Client: Which surface of the flagellar protein FliT, from a Gammaproteobacteria bacterium, does this nanobody cover?

The target sequence is: MAVISPQFHAQNILGLSHEMYAQAEQGNWAIFSELEAKRQKIITLLFAYPHIEVVLEELASTLSQVMAIDNKSMMLGEKEKQRLVGEMAGLKLHRQVAQVYQFVSMN

The starting nanobody is: QVQLVESGGALVQPGGSLRLSCAASGFTSRIEWMRWYRQAPGKEREWVAGMNGGSGSTSYEDSVKGRFTISRDDARNTVYLQMNSLKPEDTAVYYCNVDSEEEYWGQGTQVTVSS

Computed backbone of the complex, before any changes:
Amino acid sequence: MAVISPQFHAQNILGLSHEMYAQAEQGNWAIFSELEAKRQKIITLLFAYPHIEVVLEELASTLSQVMAIDNKSMMLGEKEKQRLVGEMAGLKLHRQVAQVYQFVSMN
Amino acid sequence: QVQLVESGGALVQPGGSLRLSCAASGFTSRIEWMRWYRQAPGKEREWVAGMNGGSGSTSYEDSVKGRFTISRDDARNTVYLQMNSLKPEDTAVYYCNVDSEEEYWGQGTQVTVSS
């Protein structure tokens, strides 16, 4: 059985992160979630590597790129969540609220 | 039996172009993702580009954006990497990677960009 290096795991994580962002841009959130699950498995393998701290300096540039891409994906996800919340609020019969629900109210 | 066979690697001058091919055969399940990786001398294998098998959406590593294009020919089950404006740092063995029910790798094809 070949042992995959932490550096190669980091490259796979980077590739999946770029692919996830491309899906988020297209609104393909089901495919995004599939990629996220695959990426999580590889993240788990990476951080199970014995003495990962010894190689963290080598991985830093790659992991920083992953985090930057992830931030962009999360921003798109938050925008999509806000859009859906706005649509749901607009579609509900707007009950007069004697009690204040500051956010999405599901009755 | 599943096989991935890369071809098209060559020696080229800086600024030149190449098209790599990855012929896929023996797949019984849908190809979900098609990717290119590369491995430069003394370095680990690095992701270069990916394409979704369903939607055709593409993504690229930052240093190749605008220069490289991943594409496919559905009728021939072949994945391409069009590489333009090649630089010495693009010198590497290029590997095809396909994700279906399992992950598959080709044998690699050598690209050399002489300075």

Consultant: A mostly helical surface, rich in polar side chains, with a few hydrophobic patches. All structures and outcomes here come from computation, not from measurement. Numbering runs sequentially along each chain and follows no antibody scheme.

The nanobody's framework covers one end. Its Tyr37, Arg45 and Trp105 gather around FliT's Phe8, and Tyr37 hydrogen-bonds to FliT's Asn12. Its Glu44, Glu46 and Trp47 between them meet the target's Ser5, Gln7, Gln11, Gly15 and His18.

The CDR loops cover the rest. In CDR1, Trp33 lies against FliT's Glu19, Gln23 and Leu35, while Arg35 forms a salt bridge with that glutamate. In CDR2, Ser57 hydrogen-bonds to the target's Gln23, and Ser59 rests on its His18 and Glu19. Glu32 of CDR1 and Asp99 of CDR3 both pair with FliT's Lys38.

Client: Call the best design so far the template. Is alanine in place of the binder's Gly53 a neutral change for binding?

Consultant: No, it is predicted to be beneficial, and this mutant becomes the template. Neither residue makes a lasting target contact from this CDR2 position, so the contacts don't explain the gain. Alanine may restrict the loop's flexibility.

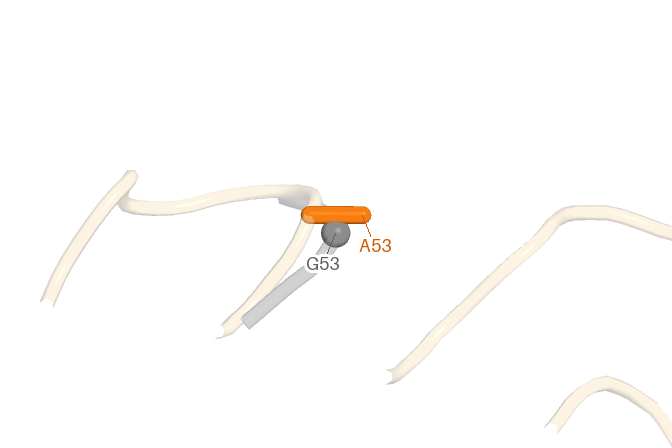
Alanine (orange) in place of binder Gly53 (gray), with no target residue, blue in other close-ups, near enough to be drawn. These views use one predicted model apiece and draw its polar contacts as dashes; some don't hold up in repeat predictions, and the text doesn't count them.

Client: Is binding preserved with threonine in place of the binder's Ser59?

Consultant: No, predicted binding is reduced, so serine stays. Threonine keeps this CDR2 position against FliT's His18 and Glu19 and even adds a hydrogen bond to the histidine. Its extra methyl group may fit awkwardly; an added bond does not guarantee a better design.

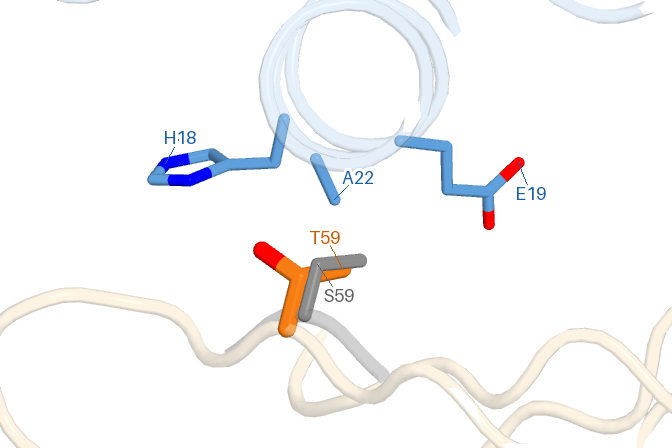
Threonine in place of binder Ser59, with target His18, Glu19 and Ala22.

Client: Relative to the template, is the mutant with serine in place of Asn52 a tighter or a looser binder?

Consultant: Far looser, by prediction. This CDR2 asparagine only grazes FliT's Gln23 and Ile31, yet with serine the nanobody cannot be placed reliably on the target. Such faint contacts don't account for the loss. Perhaps asparagine helps shape the loop, and it is kept.

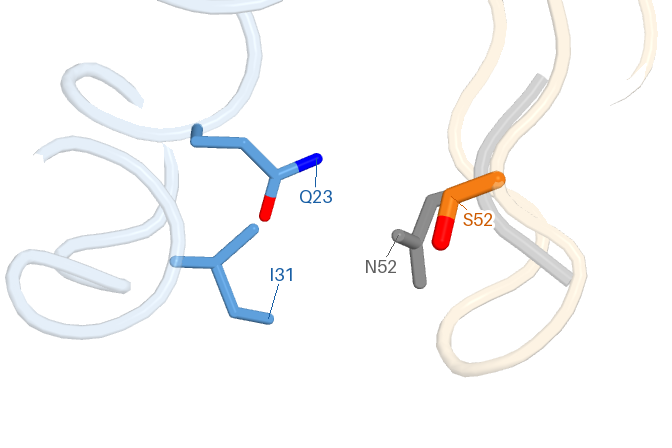
Serine in place of binder Asn52, near target Gln23 and Ile31.

Client: Hypothetically, would proline in place of Arg35 make this nanobody worse at binding or better?

Consultant: Much worse, the predictions say. The CDR1 arginine lies against FliT's Glu19 and pairs with its negative charge, whereas the mutant has no dependable bound arrangement. Proline removes the positive charge and may also distort the backbone, and this substitution can't separate those effects.

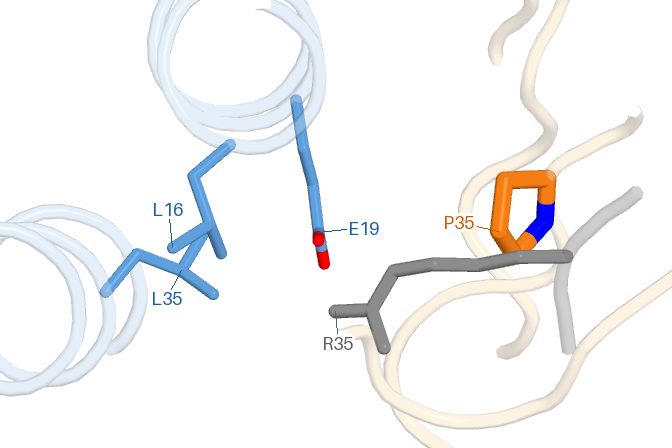
Proline in place of binder Arg35, with target Leu16, Glu19 and Leu35.

Client: If the binder carried glutamate in place of Gly50, would its binding get stronger?

Consultant: No, it is expected to weaken sharply. This CDR2 glycine just brushes FliT's Glu19, and with glutamate no convincing complex emerges. Two negative charges may be forced together, or there may simply be no room for the side chain.

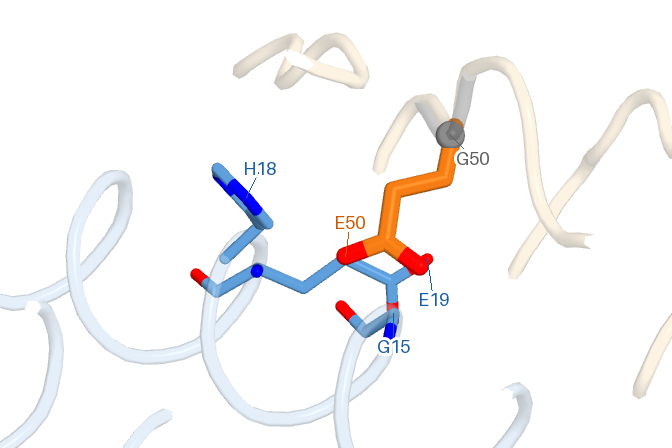
Glutamate in place of binder Gly50, overlaid on the template's pose, with target Gly15, His18 and Glu19.

Client: Is arginine in place of that same Gly50 a neutral change?

Consultant: No, it is predicted to be highly detrimental, so glycine remains. Arginine could in principle pair with FliT's nearby Glu19, but this mutant's placement is uncertain too. Since both charges fare badly, lack of space is the likelier shared cause.

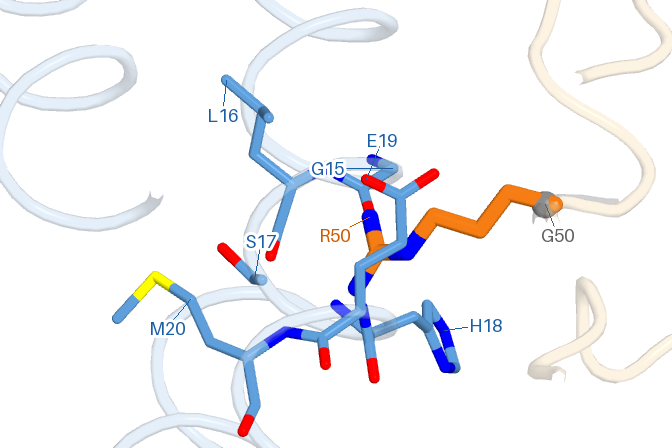
Arginine in place of binder Gly50, overlaid on the template's pose, with target residues Gly15 through Met20.

Client: Is binding preserved with histidine in place of the binder's Asp99?

Consultant: No, modelled binding is greatly reduced, and aspartate stays. From CDR3 it forms a salt bridge with FliT's Lys38, while the mutant yields no trustworthy pose. Histidine is bulkier and mostly uncharged, so it probably makes a poor partner for the lysine.

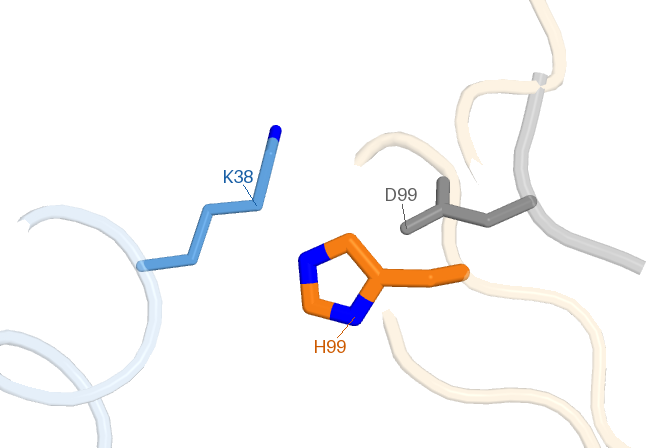
Histidine in place of binder Asp99, with target Lys38.

Client: Is the nanobody with tyrosine in place of its Ser59 tighter or looser than the template?

Consultant: Much looser, as computed. Serine fits against FliT's His18 and Glu19, but with tyrosine there is no clear binding mode. A large aromatic ring probably can't be accommodated so close to the helix.

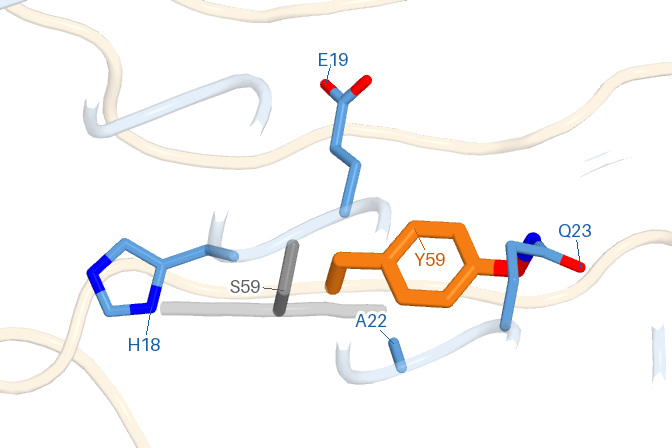
Tyrosine in place of binder Ser59, with target His18, Glu19, Ala22 and Gln23.

Client: Would threonine in place of the binder's Ser55 make binding worse or better?

Consultant: Better, by prediction, and it joins Ala53 in the template. In CDR2, serine lightly touches FliT's Gln23, Gln26 and Asn28. Threonine does the same and just reaches the target's Ile31. Its methyl group may add a little hydrophobic contact or steady the loop, though such light contacts make the explanation tentative.

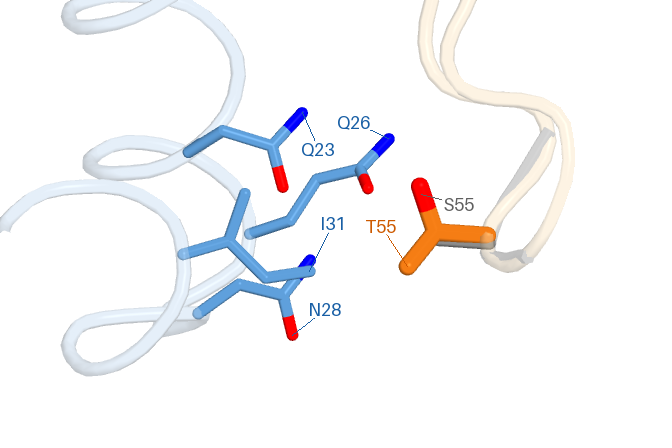
Threonine in place of binder Ser55, with target Gln23, Gln26, Asn28 and Ile31.

Client: If the binder carried isoleucine in place of Ser59, would binding get stronger?

Consultant: No, it is expected to become far weaker. Serine's contact with FliT's His18 and Glu19 gives way to a complex too uncertain to interpret. Isoleucine branches next to the backbone, as threonine does, and lacks a hydroxyl, so it may be both too wide and too nonpolar here.

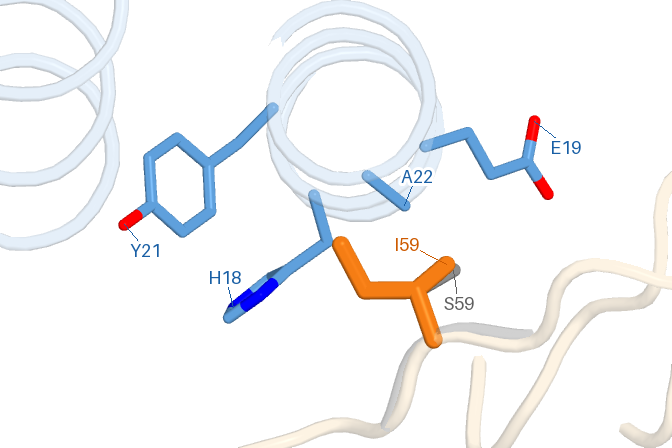
Isoleucine in place of binder Ser59, overlaid on the template's pose, with target His18, Glu19, Tyr21 and Ala22.

Client: Is leucine in place of the binder's new Thr55 neutral for binding?

Consultant: No, it is predicted to be detrimental, so threonine is retained. Leucine settles against FliT's Asn28 and Ile31 but gives up the light contacts with its Gln23 and Gln26. A small hydroxyl-bearing residue may suit these largely polar surroundings better than a longer hydrocarbon.

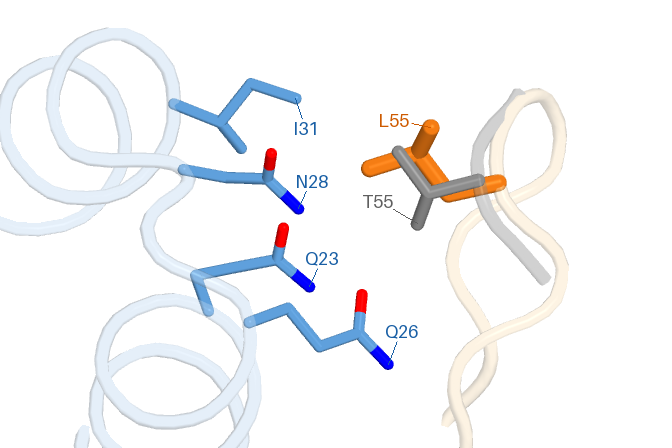
Leucine in place of binder Thr55, with target Gln23, Gln26, Asn28 and Ile31.

Client: Is binding preserved with glycine in place of the binder's Trp33?

Consultant: No, computed binding falls steeply, and tryptophan stays. Its broad ring spans FliT's Glu19, Gln23 and Leu35 from CDR1, whereas glycine holds no steady contact.

The nanobody also shifts. Its Tyr37 leaves the target's Phe8 and Asn12 to lie against Gln11 and hydrogen-bond to that residue's backbone. The binder's Glu44 loses its bond to FliT's Ser5, and the binder's Arg35 picks up contact with FliT's Gly15. The ring therefore seems to help position even the distant framework.

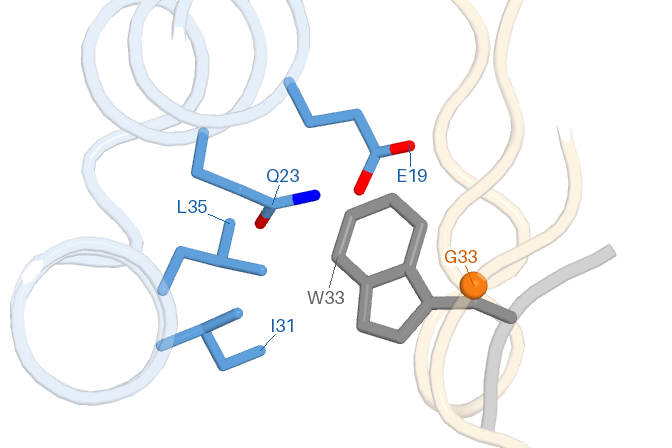
Glycine in place of binder Trp33, with target Glu19, Gln23, Ile31 and Leu35.

Client: Against the template, does methionine in place of the binder's Arg35 give tighter or looser binding?

Consultant: Far looser, in the predictions. Methionine is long and flexible but can't reproduce the salt bridge to FliT's Glu19, and the mutant finds no reliable position. Taken with the proline result, this suggests that arginine's charged tip matters and length alone is not enough.

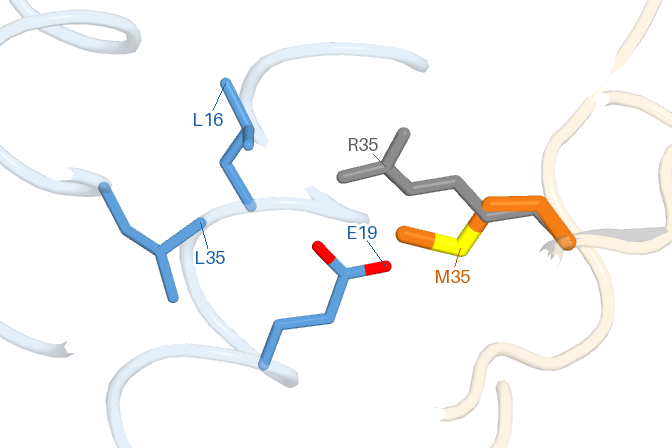
Methionine in place of binder Arg35, overlaid on the template's pose, with target Leu16, Glu19 and Leu35.

Client: Hypothetically, would glutamate in place of the binder's Ser57 make binding worse or better?

Consultant: Better, as modelled, so the template now carries Ala53, Thr55 and Glu57. The CDR2 serine's hydrogen bond to FliT's Gln23 goes, and glutamate lies along both that residue and the target's Gln26. It forms no salt bridge, so the benefit may come from its longer reach.

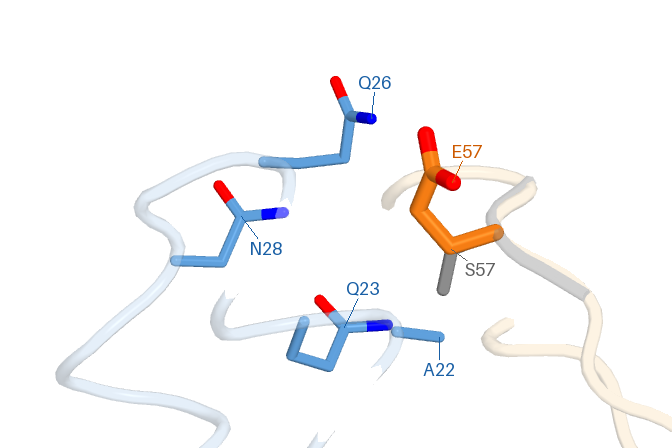
Glutamate in place of binder Ser57, with target Ala22, Gln23, Gln26 and Asn28.

Client: If the binder carried proline in place of Ser59, would it bind more strongly?

Consultant: No, predicted binding weakens greatly. In this template serine rests only on FliT's His18, while proline also meets its Glu19 and Ala22. The wider contact doesn't explain the loss. Proline lacks both the hydroxyl and a backbone amide hydrogen, and may disturb the local fold.

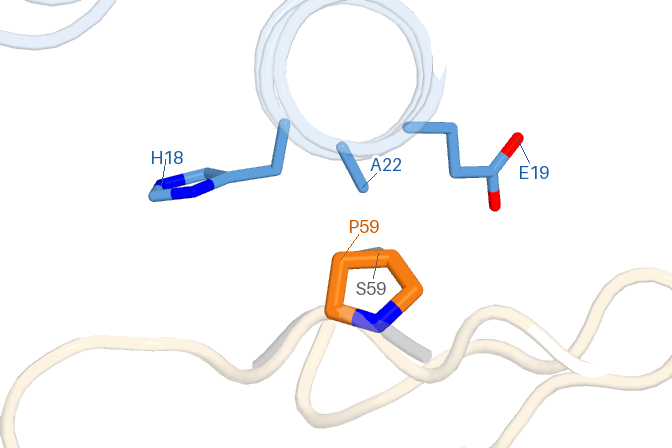
Proline in place of binder Ser59, with target His18, Glu19 and Ala22.

Client: Is leucine in place of the binder's Glu57 a neutral change?

Consultant: Yes, it is predicted to be about neutral, and the template keeps glutamate. Leucine lies against the same FliT residues, Gln23 and Gln26. That supports the idea that covering them matters more here than carrying a charge.

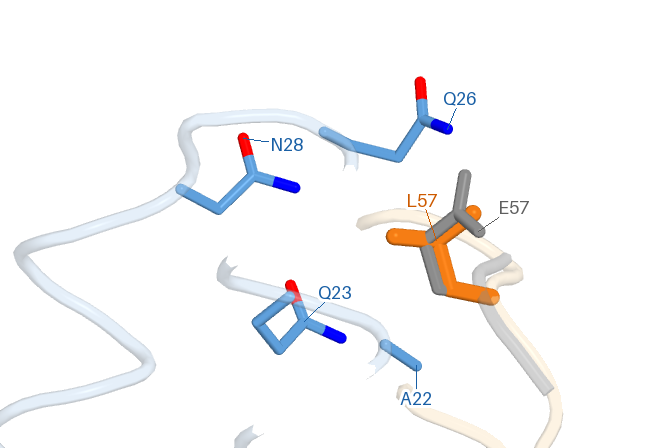
Leucine in place of binder Glu57, with target Ala22, Gln23, Gln26 and Asn28.

Client: With Thr55 and Glu57 now in the template, is binding preserved with threonine in place of its Ser59?

Consultant: No, predicted binding is again reduced, and serine stays. Threonine touches FliT's Glu19 as well as the His18 that serine meets, this time without a hydrogen bond. A loss in both backgrounds suggests a local difficulty with the branched side chain.

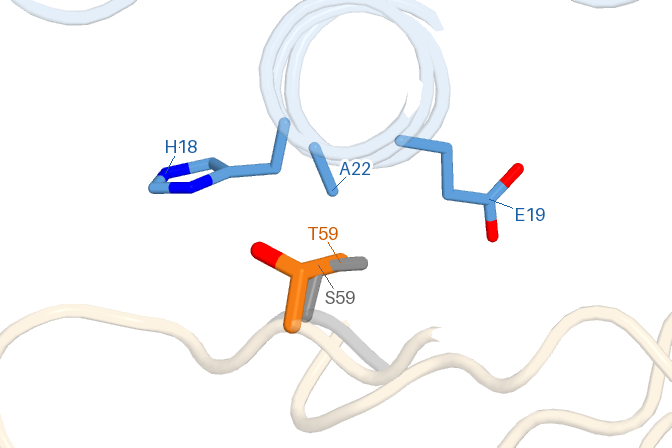
Threonine in place of binder Ser59 in the updated template, with target His18, Glu19 and Ala22.

Client: Which design comes out best overall?

Consultant: The one with alanine in place of Gly53, threonine in place of Ser55 and glutamate in place of Ser57, all in CDR2. It is predicted to bind far better than the start, and its interface is modelled with confidence. In this complex the binder's Thr55 hydrogen-bonds to FliT's Gln23, and the starting salt bridge from the binder's Glu32 no longer appears.

Its sequence is: QVQLVESGGALVQPGGSLRLSCAASGFTSRIEWMRWYRQAPGKEREWVAGMNAGTGETSYEDSVKGRFTISRDDARNTVYLQMNSLKPEDTAVYYCNVDSEEEYWGQGTQVTVSS

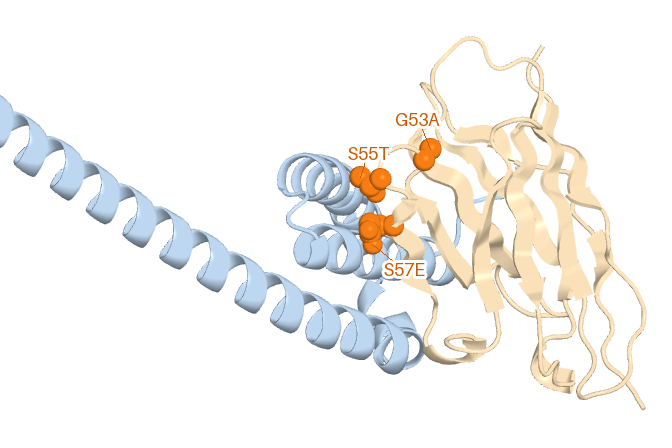
The whole final complex, with FliT in pale blue, the nanobody in pale orange and the side chains that differ from the start as orange spheres.

Client: So what does this target want from a binder?

Consultant: The predictions favor a broad aromatic ring at binder position 33, arginine at 35 opposite FliT's Glu19, and aspartate at 99 opposite its Lys38. The framework's Tyr37, Arg45 and Trp105 surround the target's Phe8, with binder Glu44, Glu46 and Trp47 extending the interface, although no substitution tests these positions.

In CDR2, they favor alanine at 53, a compact polar threonine at 55, and a side chain at 57 long enough to cover FliT's Gln23 and Gln26, with glutamate and leucine serving about equally. Glycine at 50, asparagine at 52 and serine at 59 beat every replacement tried.

They disfavor removing the ring at 33 or the charge at 35 or 99, putting long charged residues at 50 or leucine at 55, and giving 59 anything branched, bulky or cyclic, even when it touches more of the target.